Nanobody variants against a PPOX class F420-dependent enzyme

The target is a PPOX class F420-dependent enzyme: MNITKEAIEILEGENFASLATVNIDGSPQVSVVWIDYKDNHILINTAKDRIKTNNMERDPRVSISVTDAKNPYYQITFKGIVKNISESNADEHIHSLAKKYLNQDKYPISNKETRVIVSIKPMTFYVMK

The starting nanobody, numbered sequentially rather than by an antibody scheme, is: EVQLVESGGGLVQPGGSLRLSCAASGFLFELFEMSWVRQAPGKGLEWIGRIKADGNTYYNPSLKSLVTISRDNSKNTLYLQMNSLRAEDTATYYCARRRLIKSKKPSPKNYYWGQGTTVTVSS

Folding the sequences together gives this model.
Amino acid sequence: MNITKEAIEILEGENFASLATVNIDGSPQVSVVWIDYKDNHILINTAKDRIKTNNMERDPRVSISVTDAKNPYYQITFKGIVKNISESNADEHIHSLAKKYLNQDKYPISNKETRVIVSIKPMTFYVMK
Amino acid sequence: EVQLVESGGGLVQPGGSLRLSCAASGFLFELFEMSWVRQAPGKGLEWIGRIKADGNTYYNPSLKSLVTISRDNSKNTLYLQMNSLRAEDTATYYCARRRLIKSKKPSPKNYYWGQGTTVTVSS
């Protein structure tokens, strides 16, 4: 599926996203995440052993709501499927997100966590203006 | 949890055919790439091939003419068809699902594994 230029722009902007995952009992879990978009995938950065990370390993169905930072009535909701959760380049990726969202070159990565990039293929999306 | 159970192994004569099955449970089977791997006695793991969620298959070039991987998403079952079997195809055959969480190093730990089914090709 090719997403629109409009959808790409909201994913590439400094907009916060709400990520929904499915708990083991089927109940929803939601959290706020930083995102970007690369190679036709929505990317988030998280750590191993977080609830959302374990949820996505078990059940790759996710939903993501992104609200434009300047217009709270402009939103795009994506349904997605997790394709990969990788340690490769994950430290560099969270640093790039810190630059995007905080204008900082480095994110303070804990030595007790392992960062991962979650790659999510968007399946459908809905725009609300 | 993720469970993979292989079946269909046994004794087969050279030149014969055999179809192996892998019953999957504990995950949304239709959304995952699945793999077949074998281990001959005294040897390491040998990748046979994989089938993606969309049905596209990729094979070890040395085995491509001997095997066909298929899946039935309505039955949560992965298949391995083997034809023209040779004594060197004697092995334990495993189905595997790649973990979405991957470490930096390639490793068998990056997969969920079944317990395997043994195929013996002998007169």
């Amino acid at each position: 599926m090719n997403i629109t230029k409009e959808a790409i722009e909201i994913l590439e902007g400094e907009n916060f996203a709400s990520l929904a995952t499915v708990n083991i009992d089927g109940s929803p879990q939601v959290s706020v995440v930083w995102i970007d978009y690369k190679d036709n995938h929505i990317l988030i950065n998280t750590a191993k052993d977080r609830i959302k990370t374990n949820n996505m390993e078990r059940d790759p169905r996710v939903s993501i709501s992104v609200t434009d930072a300047k217009n709270p009535y402009y939103q795009i909701t994506f349904k997605g499927i997790v394709k990969n959760i990788s340690e490769s380049n994950a430290d560099e990726h969270i640093h790039s997100l810190a630059k995007k969202y905080l204008n900082q070159d480095k994110y303070p990565i804990s030595n007790k966590e392992t960062r991962v990039i979650v790659s999510i293929k968007p399946m459908t999306f809905y725009v609300m203006k | 949890e993720v469970q993979l159970v292989e079946s269909g192994g046994g004794l087969v004569q050279p030149g014969g055919s055999l179809r192996l099955s892998c019953a999957a449970s504990g995950f949304l089977f239709e959304l995952f790439e699945m793999s077949w791997v074998r281990q001959a006695p005294g040897k390491g793991l040998e990748w046979i091939g994989r089938i993606k969620a969309d049905g596209n298959t990729y094979y070890n070039p040395s085995l491509k003419s001997l095997v066909t991987i298929s899946r039935d998403n309505s039955k949560n079952t992965l298949y391995l068809q083997m034809n023209s079997l040779r004594a060197e195809d004697t092995a334990t055959y495993y189905c595997a699902r790649r973990r979405l969480i991957k470490s930096k190093k390639p490793s068998p730990k990056n997969y969920y594994w079944g317990q395997g089914t043994t195929v013996t090709v002998s007169s």

All structures and binding effects described here are computed, not measured.

In round 1, Leu31Tyr is predicted to bind far more strongly than the starting design. This CDR1 leucine rests against target Pro60 and Arg61; tyrosine keeps both contacts and reaches Ile81, plausibly because its ring covers more surface. Nearby, binder Leu28 gains a backbone hydrogen bond with target Arg58 and contact with Asp59, while binder Phe32 also meets Arg58. The variant becomes the running best.

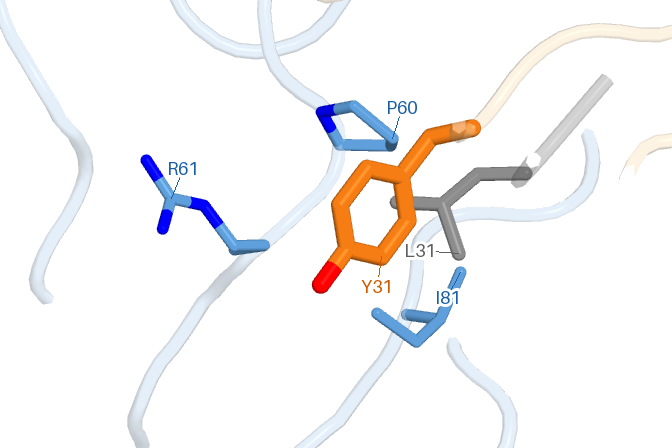
Leu31Tyr beside target Pro60, Arg61 and Ile81, with the old side chain gray, the new one orange and target residues blue. Throughout, dashed lines are the polar contacts of just the one model drawn; some don't hold up in repeat predictions, and the text doesn't count them.

Round 2's Tyr112Arg amounts to a large downgrade in predicted binding. The CDR3 tyrosine lies against target Glu57 and hydrogen-bonds to it. Arginine might seem a natural partner for glutamate, but the variant cannot be placed reliably on the target, leaving the cause unresolved.

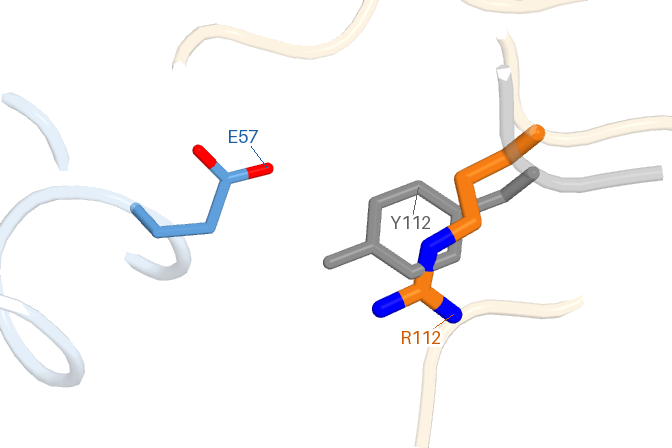
Tyr112Arg beside target Glu57.

Judged against the running best, Leu100Tyr in round 3 has a far looser modelled hold. This CDR3 leucine nestles against target Glu57, Val82 and Ile85, and its backbone hydrogen-bonds to Glu57 and Ile85. Tyrosine may fit this site poorly, although no dependable structure emerges to show it.

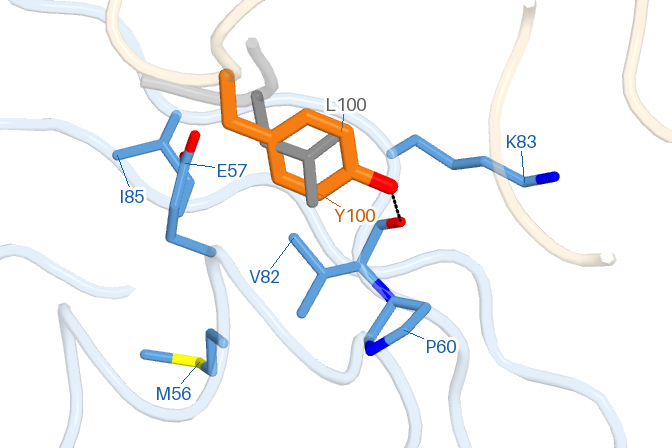
Leu100Tyr among target residues including Glu57, Val82 and Ile85.

Round 4 sets Ser103Ile against the running best, and predicted binding is about equivalent. Either residue at this CDR3 position only grazes target Glu87, so the added hydrophobic surface apparently finds little to cover. Serine stays.

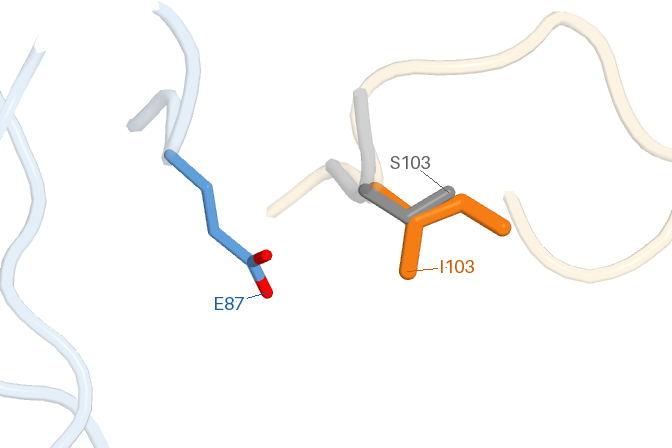
Ser103Ile near target Glu87.

Tyr112Leu, in round 5, is a computed downgrade to binding. Leucine has no lasting contact with the target, giving up both the packing and the hydrogen bond at Glu57. Hydrophobicity alone seems unable to replace tyrosine's reach and hydroxyl group.

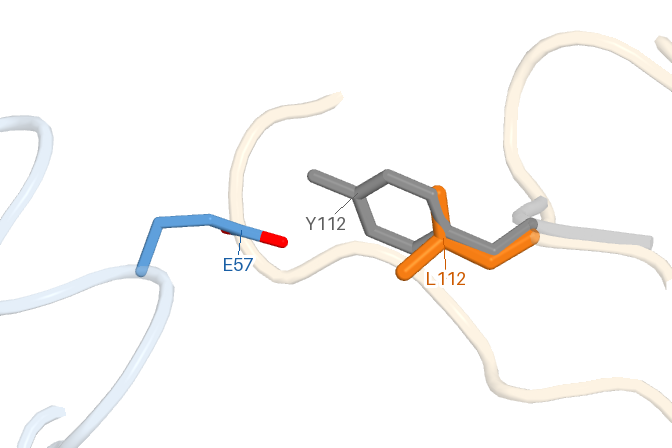
Tyr112Leu beside target Glu57.

With Leu28Ala in round 6, the predicted hold is firmer than that of the running best. This CDR1 position keeps its backbone bond with target Arg58 and its contact with Asp59, but no longer touches Arg61. Binder Arg98 gains a hydrogen bond to the backbone of target Lys83, while binder Tyr31 leaves target Ile81. The smaller side chain may let the loops settle more favorably, and the mutation is carried forward.

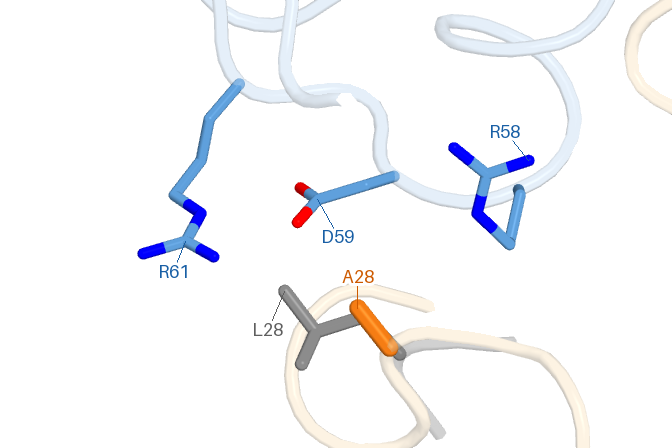
Leu28Ala with target Arg58, Asp59 and Arg61.

In round 7, Leu100Asn with Lys104Ser is predicted to bind far more weakly than the running best. Asparagine preserves the backbone bonds and adds a hydrogen bond to the main chain of target Met56, but loses Val82. Further along CDR3, position 104 trades packing against target Glu87 for a glancing contact with Ser88. Burying an amide in a largely nonpolar site may be costly, though the two mutations' effects cannot be separated.

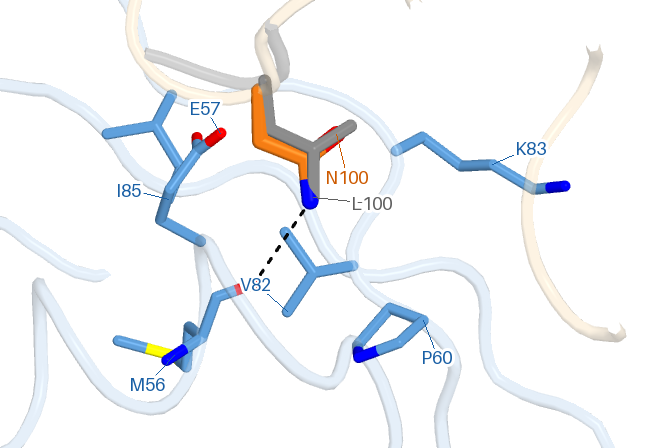
Leu100Asn among target residues including Met56, Glu57, Val82 and Ile85.

Round 8 pairs Leu100Val with Ile101Phe, a large downgrade in expected binding. In the running best, Ile101 extends the CDR3 patch begun by Leu100, touching target Lys48, Thr53, Glu57 and Ile85. The variant yields no trustworthy bound arrangement, so a shape mismatch at either position is only a conjecture.

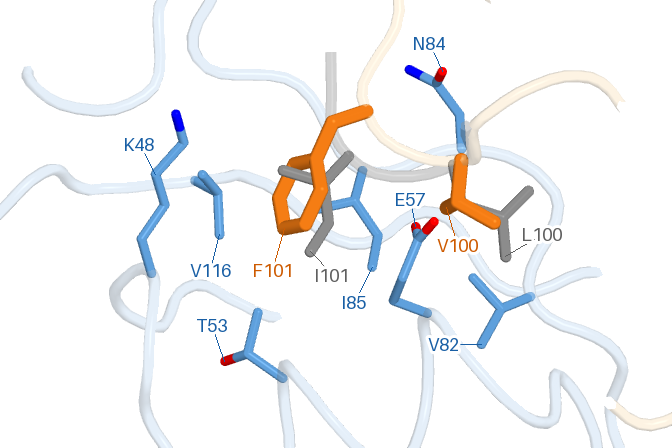
Leu100Val and Ile101Phe among target residues including Lys48, Thr53, Glu57, Val82 and Ile85.

Relative to the running best, round 9's Tyr31Thr has a looser predicted hold. Threonine still touches target Pro60 and Arg61, and binder Glu30 gains a salt bridge to that arginine, while binder Ile101 loses target Lys48. Since leucine also fares worse than tyrosine here, a broad ring probably covers this patch best.

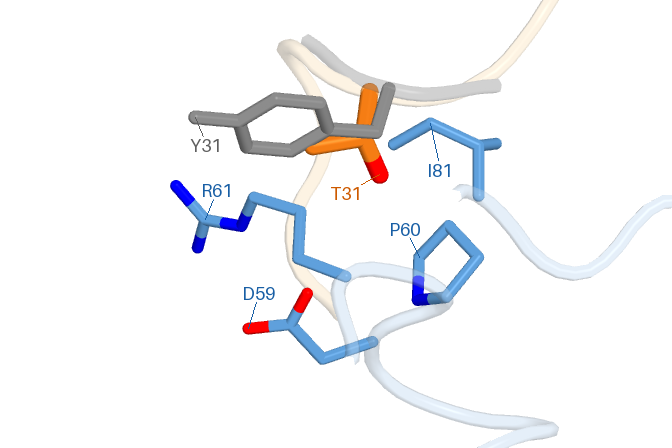
Tyr31Thr with target Asp59, Pro60, Arg61 and Ile81.

Round 10 compares the binder mutation Thr57Ile with the running best: computed binding is roughly equivalent. Neither residue at this CDR2 position engages the target consistently, which fits the neutral result. Threonine is retained.

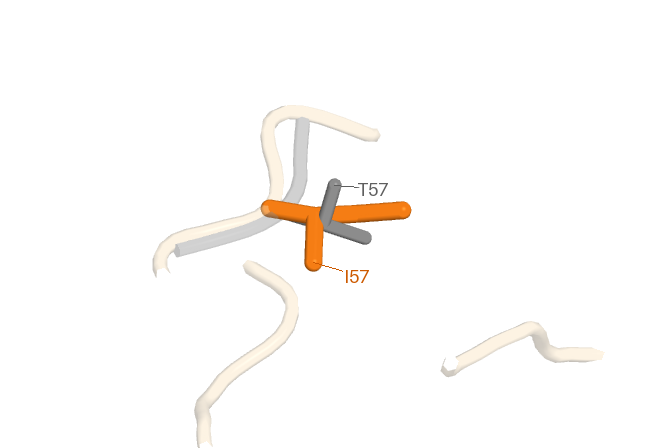
Binder Thr57Ile, with no target residue near enough to draw.

Phe27Glu in round 11 represents a large predicted downgrade. The CDR1 phenylalanine leans on target Arg58, whereas glutamate forms a salt bridge with Arg61. Target Arg58 also loses its backbone bond with binder Ala28 and its contact with binder Phe32, and binder Ile101 leaves target Lys48. The new charge pair appears not to repay the disruption around Arg58.

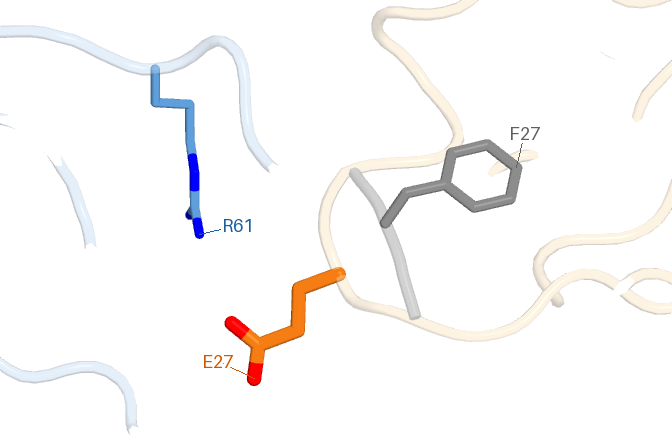
Phe27Glu near target Arg61, with the old binder superimposed on the new pose.

In round 12, Phe27Trp gives a looser modelled hold than the running best. Tryptophan lies against target Arg58 just as phenylalanine does, so the contacts do not explain the difference. The larger ring may simply fit less well.

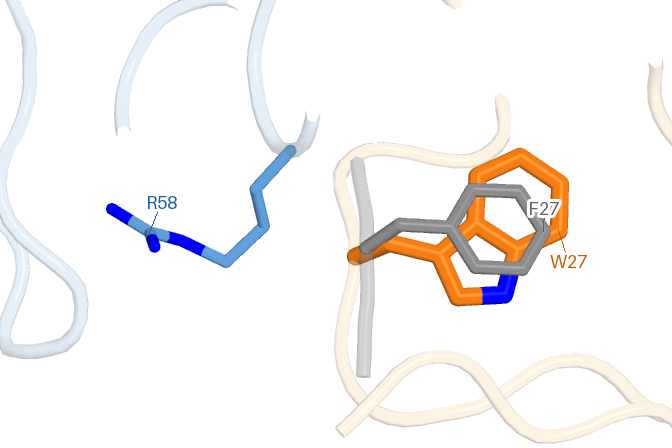
Phe27Trp beside target Arg58.

Against the running best, Ile101His with Lys102Arg in round 13 comes out weaker in predicted binding. Histidine gains a hydrogen bond to target Glu87 but stops packing against Thr53 and Glu57. Arginine keeps the CDR3 lysine's hydrogen bond to target Asn84 but loses its backbone bond with Ile85. Binder Arg98, Lys104 and Tyr112 also shed contacts, suggesting a wider loop shift that cannot be assigned to either mutation.

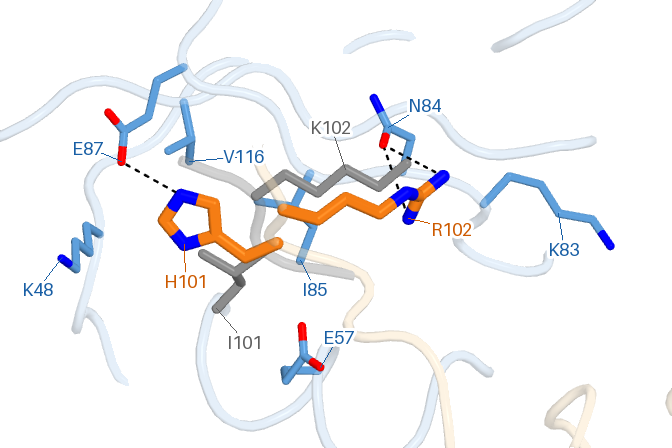
Ile101His and Lys102Arg among target residues including Glu57, Asn84, Ile85 and Glu87.

Round 14 applies Leu100Tyr to the running best that now carries Ala28, and it is again a large computed downgrade. This time a structure is available: the backbone bonds and the contacts with target Val82 and Ile85 survive, but packing against Glu57 disappears, and binder Lys104 leaves target Glu87. This supports the inference that tyrosine is the wrong shape for the site.

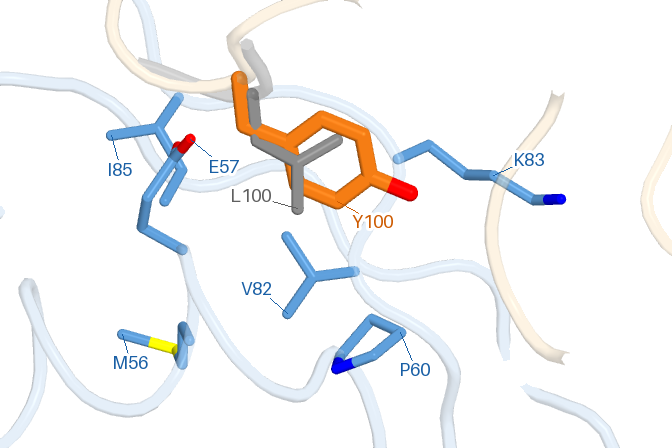
Leu100Tyr with target Met56, Glu57, Pro60, Val82, Lys83 and Ile85.

Judged against the running best, Lys102His with Tyr112Arg in round 15 has a far looser predicted hold. Histidine merely brushes target Asn84 and Ile85, where lysine makes hydrogen bonds, and arginine abandons the tyrosine's contacts with target Glu57. Binder Arg97 and Arg98 also lose bonds to the target backbone. Round 2 suggests that Tyr112Arg could suffice for the decline, while the histidine's share is unknown.

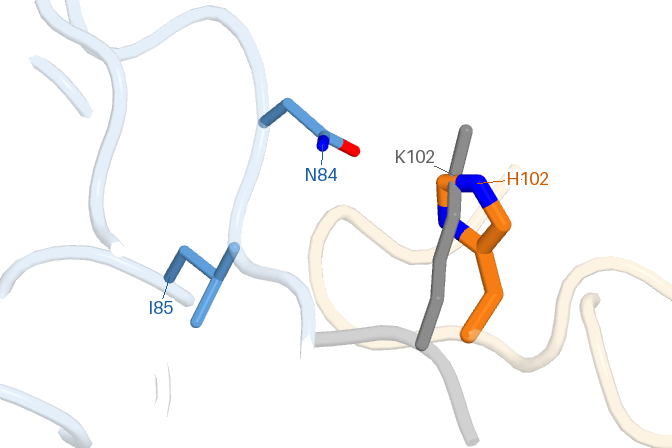
Lys102His beside target Asn84 and Ile85.

In round 16, Lys102Leu with Ser107Gly is predicted to bind more strongly than the running best. Leucine keeps the backbone bond with target Ile85 while giving up the hydrogen bond to Asn84. Position 107, also in CDR3, has no persistent target contact before or after. Binder Tyr31 gains a hydrogen bond to target Arg61, and binder Ile101 loses target Lys48. These contacts do not clearly explain the gain, and neither mutation can be credited alone. Both are kept.

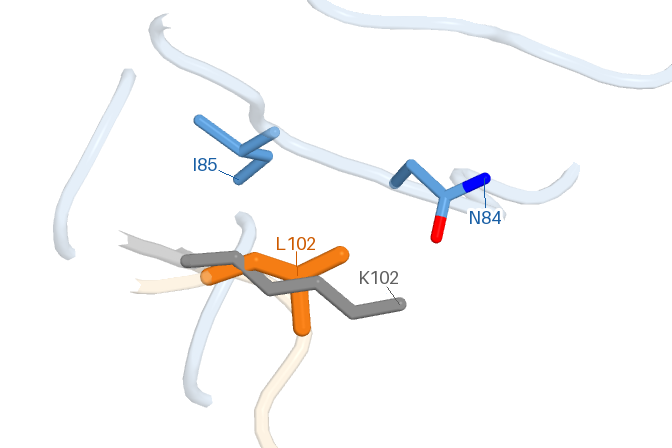
Lys102Leu beside target Asn84 and Ile85.

The best design overall, predicted to bind far more strongly than the start, combines Leu28Ala, Leu31Tyr, Lys102Leu and Ser107Gly: EVQLVESGGGLVQPGGSLRLSCAASGFAFEYFEMSWVRQAPGKGLEWIGRIKADGNTYYNPSLKSLVTISRDNSKNTLYLQMNSLRAEDTATYYCARRRLILSKKPGPKNYYWGQGTTVTVSS

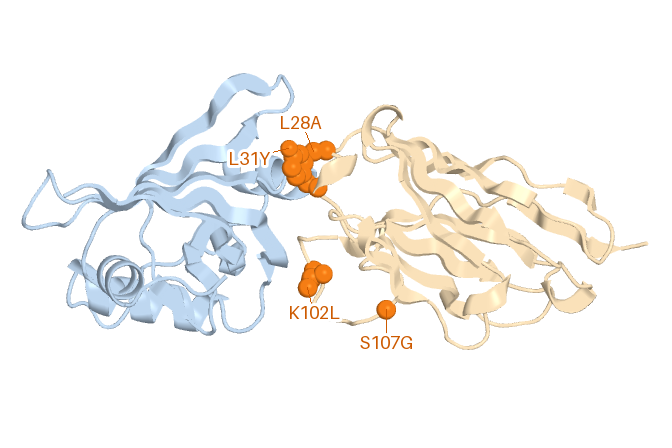
The final complex, with the target pale blue, the binder pale orange and side chains that differ from the start as orange spheres.

The predictions favor a binder that grips this target with CDR1 and CDR3. In CDR1, they favor phenylalanine at 27 against target Arg58, a small residue at 28 with its backbone bonded to that arginine, and tyrosine at 31 over target Pro60 and Arg61. In CDR3, they favor leucine at 100 and, less certainly, isoleucine at 101 between target Glu57 and Ile85, with backbone bonds from positions 100 and 102 to Ile85. Position 102 need not be charged, while tyrosine at 112 is the preferred partner for target Glu57. Binder Phe32, Arg97, Arg98 and Lys104 add contacts but are not tested individually.

The predictions disfavor glutamate or tryptophan at binder position 27, smaller nonaromatic residues at 31, tyrosine and probably other polar residues at 100, and arginine or leucine at 112. Added hydrophobicity at binder positions 57 and 103 brings no expected benefit, and new polar contacts appear a poor trade when they cost existing packing or backbone hydrogen bonds.